Designing a minibinder against a Deinococcus N-acetyltransferase

The target is an N-acetyltransferase from Deinococcus, or possibly one domain of it: MLTFHTARLRLPELTPDLMQARLNLAPDASGFTHTLHLDGHDHLIGVPATWPGDALPLLPHLLAAGGPSGQFVLVRRQDRLAIGLMGQKGDPDGQGDLEIGYGLNPDARGEGYATEALRALLPHWHDLPGVRRVTAFTAPHNPASARVLQKAGFTHIGQADDPDGDDGPLLWWASR

The starting binder: MRRYSVSELWRRYRRSRRLREELKRANAEALARLAERERGPLSPEEWRELGARLSEERIMPFLERLERER

The two are predicted to dock like this:
Amino acid sequence: MLTFHTARLRLPELTPDLMQARLNLAPDASGFTHTLHLDGHDHLIGVPATWPGDALPLLPHLLAAGGPSGQFVLVRRQDRLAIGLMGQKGDPDGQGDLEIGYGLNPDARGEGYATEALRALLPHWHDLPGVRRVTAFTAPHNPASARVLQKAGFTHIGQADDPDGDDGPLLWWASR
Amino acid sequence: MRRYSVSELWRRYRRSRRLREELKRANAEALARLAERERGPLSPEEWRELGARLSEERIMPFLERLERER
Repeated sequence: MLTFHTARLRLPELTPDLMQARLNLAPDASGFTHTLHLDGHDHLIGVPATWPGDALPLLPHLLAAGGPSGQFVLVRRQDRLAIGLMGQKGDPDGQGDLEIGYGLNPDARGEGYATEALRALLPHWHDLPGVRRVTAFTAPHNPASARVLQKAGFTHIGQADDPDGDDGPLLWWASR
Repeated sequence: MRRYSVSELWRRYRRSRRLREELKRANAEALARLAERERGPLSPEEWRELGARLSEERIMPFLERLERER
């Protein structure tokens, strides 16, 4: 299983076992503990009900697709708590663009964790077959996400129409 | 009839409020039906089957309707 490390984070790949455990969490539970198997060792983590936020509705579909999820759990080393999720949105497109996204639990925001994880994962994504550049999109009314990307070395390269949405065009970012 | 991939769902999910709401609604309805029939955790295989069924029966037809509206 693929895992990355930073000063404050462990970034294990999101597994089917963790996805199904989160999906089975009782609606009124505050969270659960989960065992990750990493290189023959067990690592106990805490998973709050706020994790994985807006990604939760996607979990059944990620499980149905099978194979590696392409997502990494942000586990804070200090308290072994799952505080977010970051990963690729499928394979690179016909131009070699690999889109990524992330989310943090509300109480973990504003501490530089997203930037720290993004810096650690960018080399991995750039080394994947077919990737010419890594991209992301942010809503214009979400300056915190733009700051995360800027700090990790992304540059604003344009706007993309959002034909399905009501909020207008998204800001388009690239690294490289 | 066109099938979508999980990659297409991921990319559109972040960009489409209507798709986000449909996914949430579809999931909530499926969970409500499970609660009515029996209570207990689903296995990874059972979640996989549920996800596949939701994709075919709810999400794919919804995406086709969105494409027609463009």

All structures and binding outcomes here are computational predictions, and none comes from an assay.

The starting design is the first incumbent, and its Arg18, in helix 2, has no lasting contact with the target. Does Arg18Lys damage the interface? No, binding is predicted to hold, and the incumbent stays. The lysine only brushes target Asp166, and exchanging positive side chains at such a marginal position probably matters little.

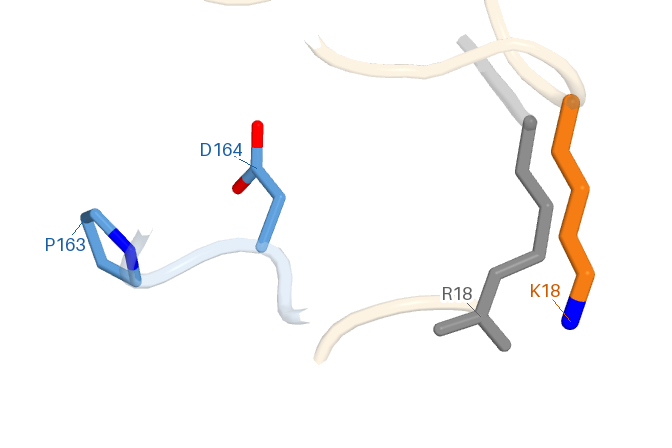
Arg18Lys near target Pro163 and Asp164, with the old side chain gray, the new one orange and target residues blue. Dashes in these pictures mark polar contacts in a single prediction; the description keeps to bonds found in a majority of the models.

Binder Trp10, in helix 1, rests against target Leu58, Leu62, Gln71 and Lys89. In helix 3, Trp47 meets target Gln20, Leu23 and Leu63 and hydrogen-bonds to Asn24, while Arg48 lies against target Leu63 and Ala64. Is Trp10Phe + Trp47Tyr + Arg48Tyr an improvement or a regression? A large predicted regression, with no reliable placement of the binder. Smaller rings may fail to fill the space the tryptophans occupy, though no single change can be blamed.

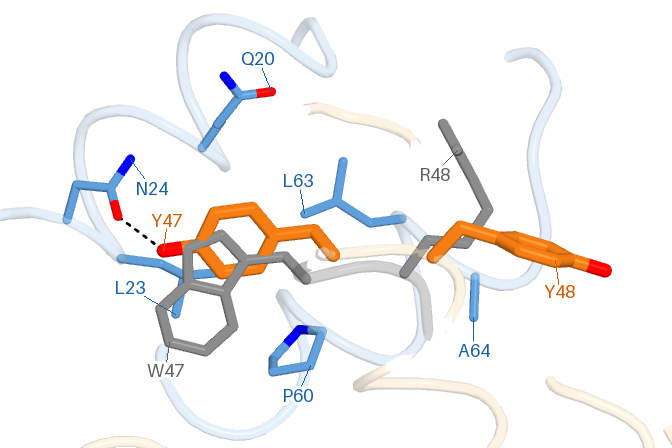
Trp47Tyr and Arg48Tyr with target Gln20, Leu23, Asn24, Pro60, Leu63 and Ala64.

Binder Ser7, in helix 1, grazes the target loop from Lys89 to Asp91. How would Ser7Asp alter the interaction? It likely wouldn't, and the change is dropped. The aspartate meets target Gly90 but also nears the like charge of Asp91, so a small gain and a small cost may cancel.

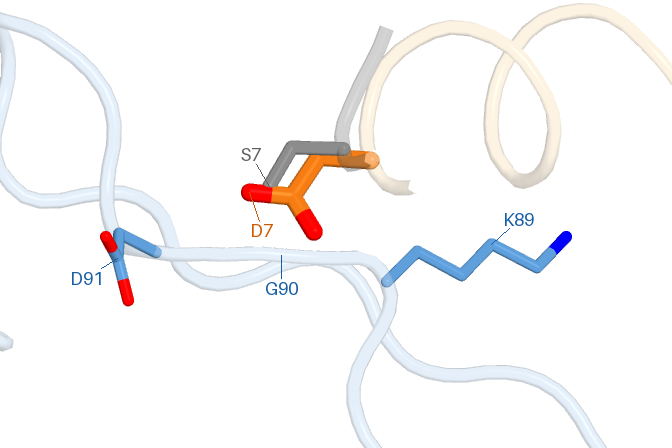
Ser7Asp beside target Lys89, Gly90 and Asp91.

Binder Pro41, in the loop before helix 3, touches target Asn24. Does Pro41Glu weaken or strengthen binding? It weakens predicted binding. Glutamate still touches Asn24, so the contacts do not explain the loss. Proline's rigidity may help shape this loop.

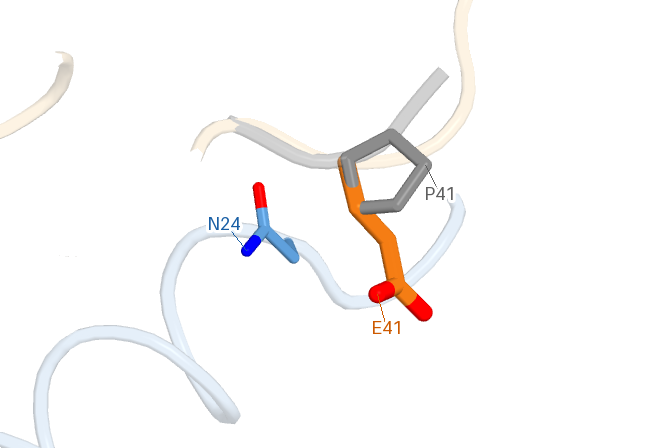
Pro41Glu beside target Asn24.

Binder Asn27, in helix 2, hydrogen-bonds to the backbone of target Pro57. Does Asn27Phe harm the interface? No, predicted binding improves greatly, and this candidate becomes the incumbent. The ring settles against target Leu23, Leu56, Pro57 and Pro60. Covering this nonpolar patch appears to outweigh the lost hydrogen bond and some neighboring contacts that also disappear.

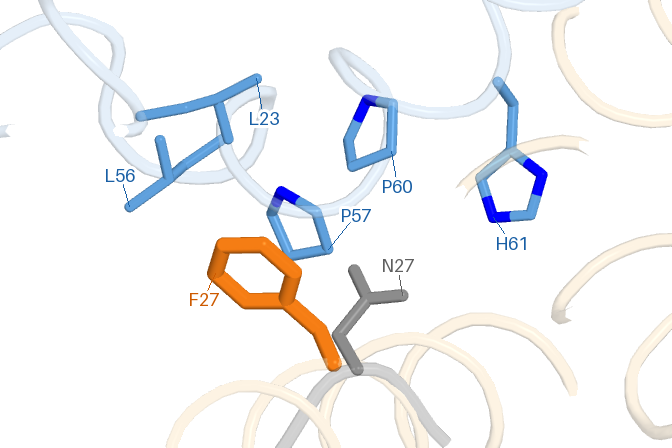
Asn27Phe among target Leu23, Leu56, Pro57, Pro60 and His61.

Binder Pro44, early in helix 3, contacts target Gln20. Is Pro44Leu a step forward or back? A predicted step forward, and the change is kept. Leucine reaches target Pro16 and Leu63 as well, and the backbone of binder Leu42 gains a hydrogen bond to target Gln20. The longer side chain probably covers nonpolar surface that proline leaves exposed.

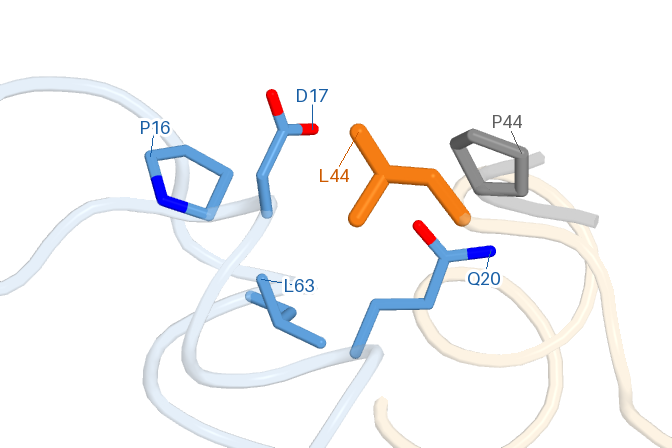
Pro44Leu with target Pro16, Asp17, Gln20 and Leu63.

Binder Arg48 now hydrogen-bonds to the backbone of target Leu63 and lies against both it and Ala64. What would Arg48Gln do to the interaction? Little is expected to shift, so the incumbent stands. Glutamine preserves these contacts, suggesting that the positive charge is dispensable.

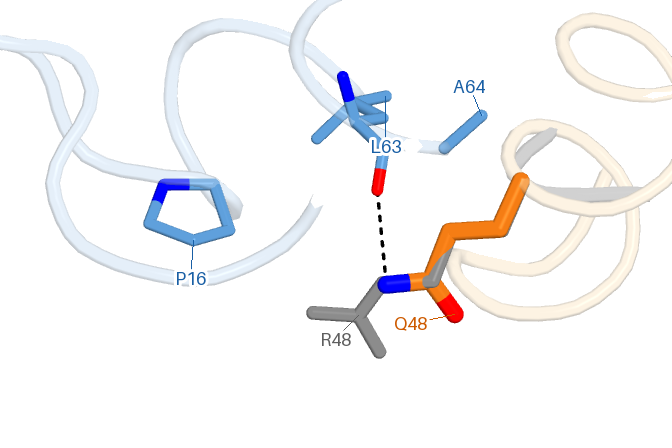
Arg48Gln near target Pro16, Leu63 and Ala64.

Binder Phe27 covers its nonpolar patch, Trp47 spans target Gln20, Leu23, Asn24, Pro60 and Leu63, and Arg48 holds target Leu63 and Ala64. Does Phe27Val + Trp47Val + Arg48Leu loosen or tighten binding? Predicted binding is far weaker, and the binder's position becomes uncertain. The changes are not separated, but valine is probably too short to stand in for the large rings, so being hydrophobic may not suffice.

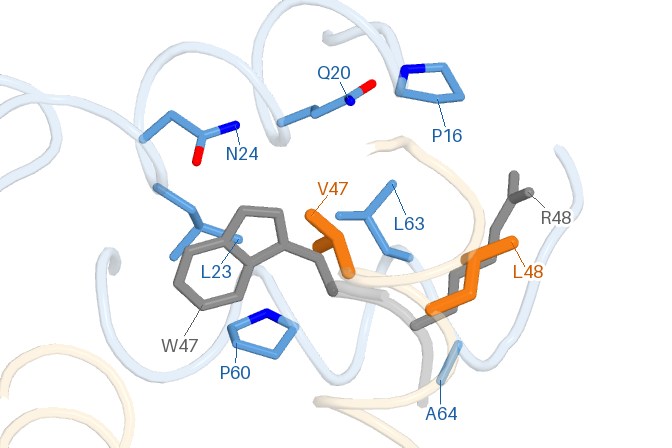
Trp47Val and Arg48Leu with target Gln20, Leu23, Asn24, Pro60, Leu63 and Ala64.

Binder Leu34, in helix 2, makes no persistent contact with the target. Does Leu34Gln hurt the interface? No, binding likely holds, and the incumbent remains. Glutamine also stays clear of the target, which presumably explains the indifference.

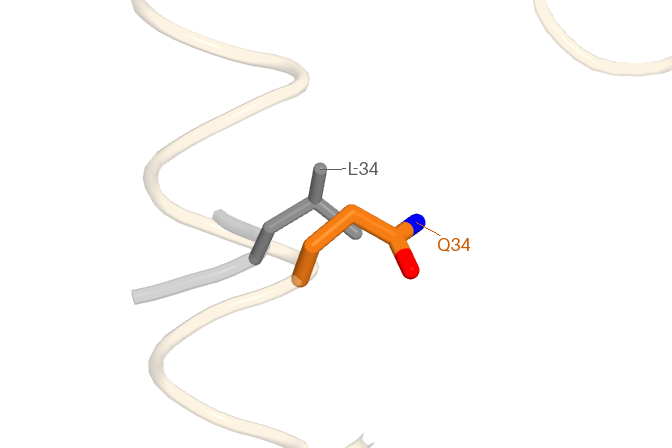
Leu34Gln, with no target residue close enough to be drawn.

Neither binder Tyr4, just before helix 1, nor Phe62, in helix 3, steadily engages the target, while Arg48 still holds target Leu63 and Ala64. Is Tyr4Phe + Arg48Gln + Phe62Val an improvement or a regression? A predicted improvement, and all three changes enter the incumbent. Phe4 meets target His61, Gln48 retains only its packing against target Leu63, and Val62 stays out of contact. Binder Arg14 also gains a salt bridge to target Asp54 and escapes the like charge of Lys89, although binder Lys24 loses its own bridge to that aspartate. Since Arg48Gln alone is neutral, the benefit probably involves one or both of the other changes.

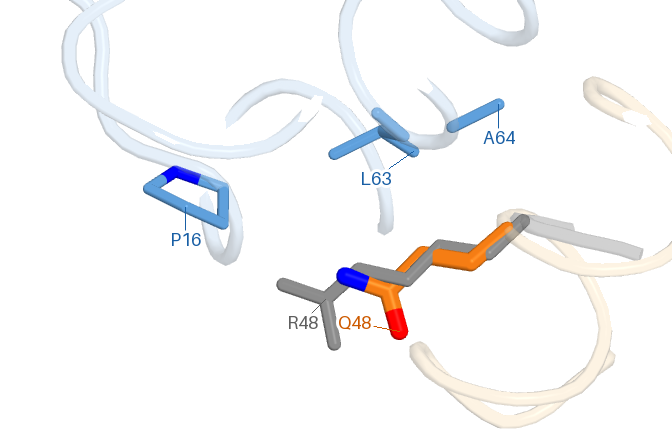
Arg48Gln, one of this candidate's changes, near target Pro16, Leu63 and Ala64.

Binder Ser7 still skims target Lys89, Gly90 and Asp91. How would Ser7Ala affect the interaction? Predicted binding stays level, and serine is retained. Alanine lightly touches target Lys89 and Gly90, so the hydroxyl seems to contribute little.

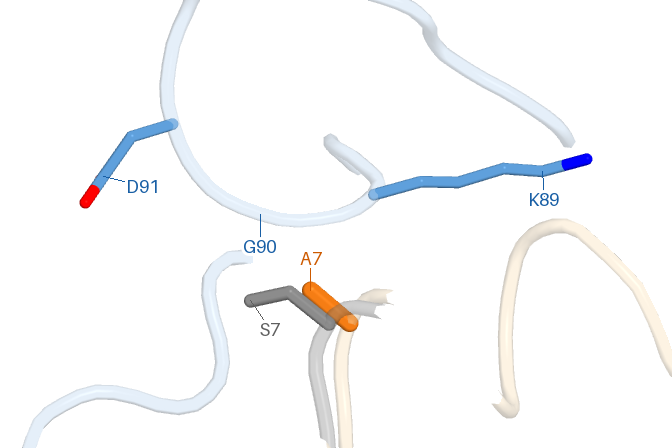
Ser7Ala beside target Lys89, Gly90 and Asp91.

Binder Phe27 sits against target Leu23, Leu56, Pro57 and Pro60. Does Phe27Gly weaken or strengthen binding? It sharply weakens predicted binding. Glycine leaves the patch bare, and binder Arg11 and Arg14 lose hydrogen bonds to the target's backbone. Glycine may also destabilize helix 2, but together with the gain over asparagine, this points to the ring as an anchor.

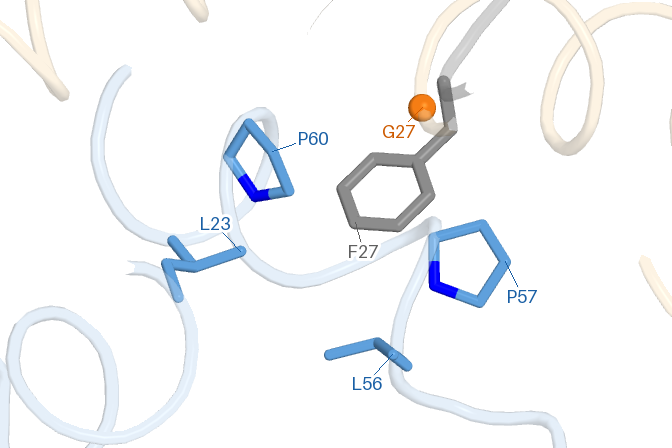
Phe27Gly with target Leu23, Leu56, Pro57 and Pro60.

In helix 1, binder Ser7 borders the target's Asp91 loop and Leu9 touches target Leu58 and His61, while binder Leu44 reaches target Pro16, Gln20 and Leu63. Does Ser7Glu + Leu9Phe + Leu44Val damage the interface? Yes, binding likely suffers. Glu7 approaches the like charge of target Asp91, Phe9 loses target His61, and Val44 falls short of target Leu63. Binder Val6 also loses its contacts. Aspartate is tolerated at position 7, so poorer packing seems a likelier cause than charge, though no change is isolated.

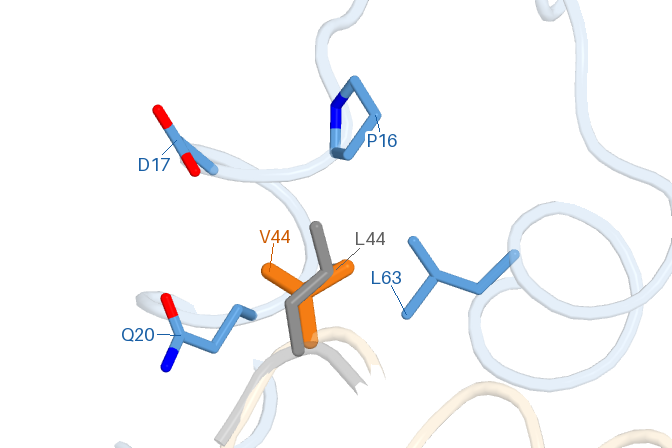
Leu44Val with target Pro16, Asp17, Gln20 and Leu63.

Binder Leu42, in the loop before helix 3, hydrogen-bonds through its backbone to target Gln20 and Asn24. Is Leu42His better or worse than the incumbent? Neither, as it is predicted to perform on par and is set aside. The backbone bonds survive, which may be what counts here, even though binder Trp47 loses touch with target Pro60 and Leu63.

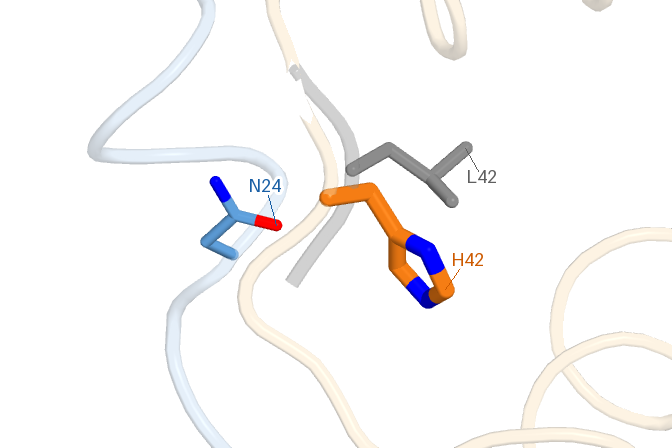
Leu42His near target Asn24.

With binder Leu42 making those same backbone bonds, how would Leu42Ser alter the interaction? It likely wouldn't, and leucine stays. Serine also keeps the bonds to target Gln20 and Asn24, supporting the idea that this position works through its main chain.

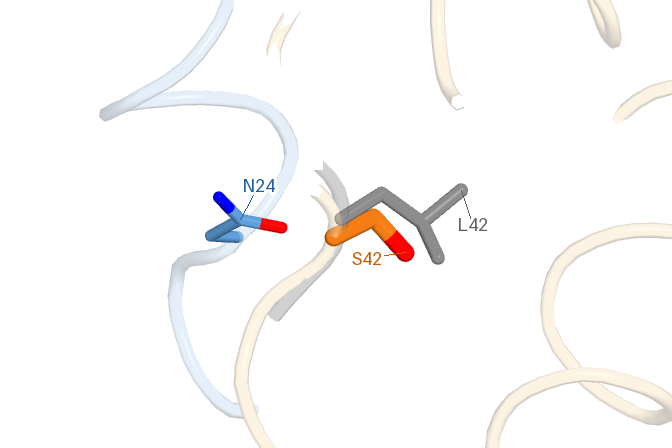
Leu42Ser near target Asn24.

Binder Leu9 lies against target Leu58 and His61, Lys24 in helix 2 grazes target Pro57, and Ile59 in helix 3 contacts target His61. Does Leu9Tyr + Lys24Met + Ile59Val weaken or strengthen binding? It weakens predicted binding. Tyr9 has no stable contact, Met24 remains peripheral, and Val59 scarcely reaches target His61. New salt bridges from binder Arg14 and Arg18 apparently fail to offset the looser packing around that histidine, though the changes cannot be judged separately.

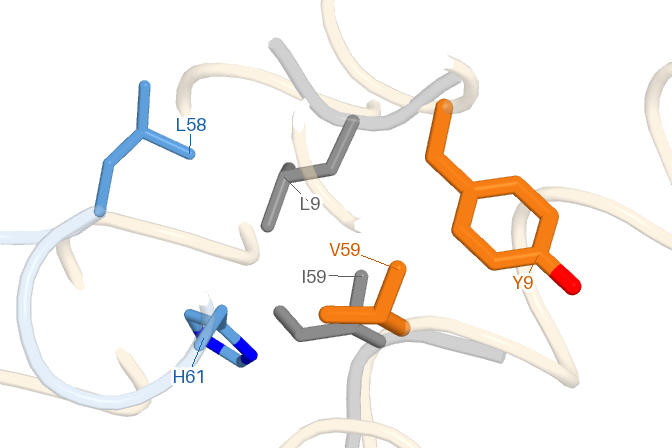
Leu9Tyr and Ile59Val with target Leu58 and His61.

Binder Leu9 touches target Leu58 and His61, Leu42 bonds to target Gln20 and Asn24, and Gln48 rests on target Leu63. Does Leu9Arg + Leu42Ala + Gln48Asn harm the interface? Yes, predicted binding suffers badly. Ala42 and Asn48 keep their predecessors' contacts, but Arg9 disengages, and binder Val6, Trp10 and Arg11 each lose a contact. Position 9 is the main suspect, since a charged side chain poorly suits target Leu58, but it is never changed alone.

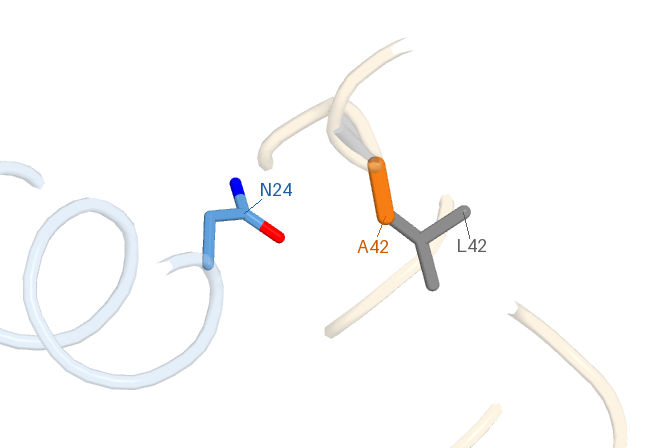
Leu42Ala near target Asn24.

Binder Arg14, in helix 1, forms a salt bridge with target Asp54 and hydrogen-bonds to the backbone of target Tyr102. Is Arg14Tyr an improvement or a regression? A predicted regression. Tyrosine leans on target Leu58 and Lys89 instead, and binder Tyr13 loses its packing against target Asp54. The ring's new contacts probably cannot replace arginine's polar ones.

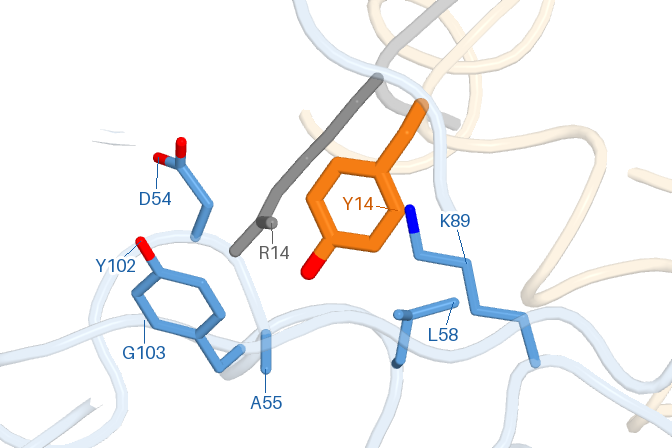
Arg14Tyr with target Asp54, Leu58, Lys89 and Tyr102.

The best design overall carries Tyr4Phe + Asn27Phe + Pro44Leu + Arg48Gln + Phe62Val. It is predicted to bind far better than the start, through a confidently modelled interface.

Its sequence is: MRRFSVSELWRRYRRSRRLREELKRAFAEALARLAERERGPLSLEEWQELGARLSEERIMPVLERLERER

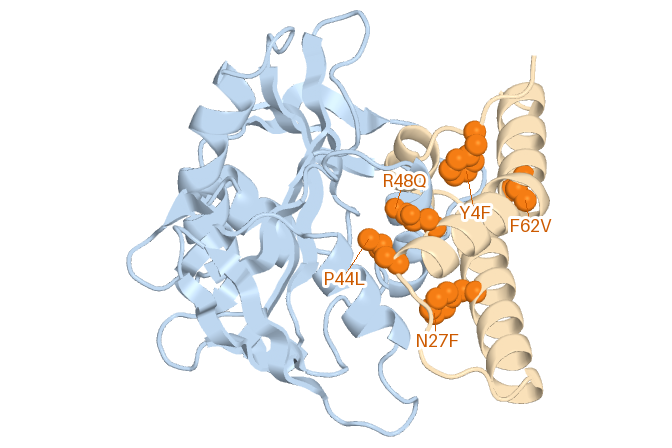
The whole final complex, with the target pale blue, the binder pale orange and side chains that differ from the start as orange spheres.

Against this target, the predictions favor well-fitted nonpolar side chains along the helical surface. The clearest cases are an aromatic ring at binder position 27, covering target Leu23, Leu56, Pro57 and Pro60, and leucine at position 44, reaching target Pro16 and Leu63. They also favor keeping binder Trp10, Trp47, Leu9 and Ile59, although that evidence comes only from combined changes.

On the polar side, they favor arginine at binder position 14, facing target Asp54. The modelled salt bridges from binder Arg15 to target Glu99 and from binder Arg20 to target Asp166 go untested. In the binder's loop, proline is preferred to glutamate at position 41, while position 42 tolerates different side chains with its backbone bonds intact. Binder positions 7, 18, 34 and 48 accept the single changes tried. The predictions argue against shrinking the large anchors, putting bulky or charged residues at position 9, and trading the salt bridge at position 14 for extra packing.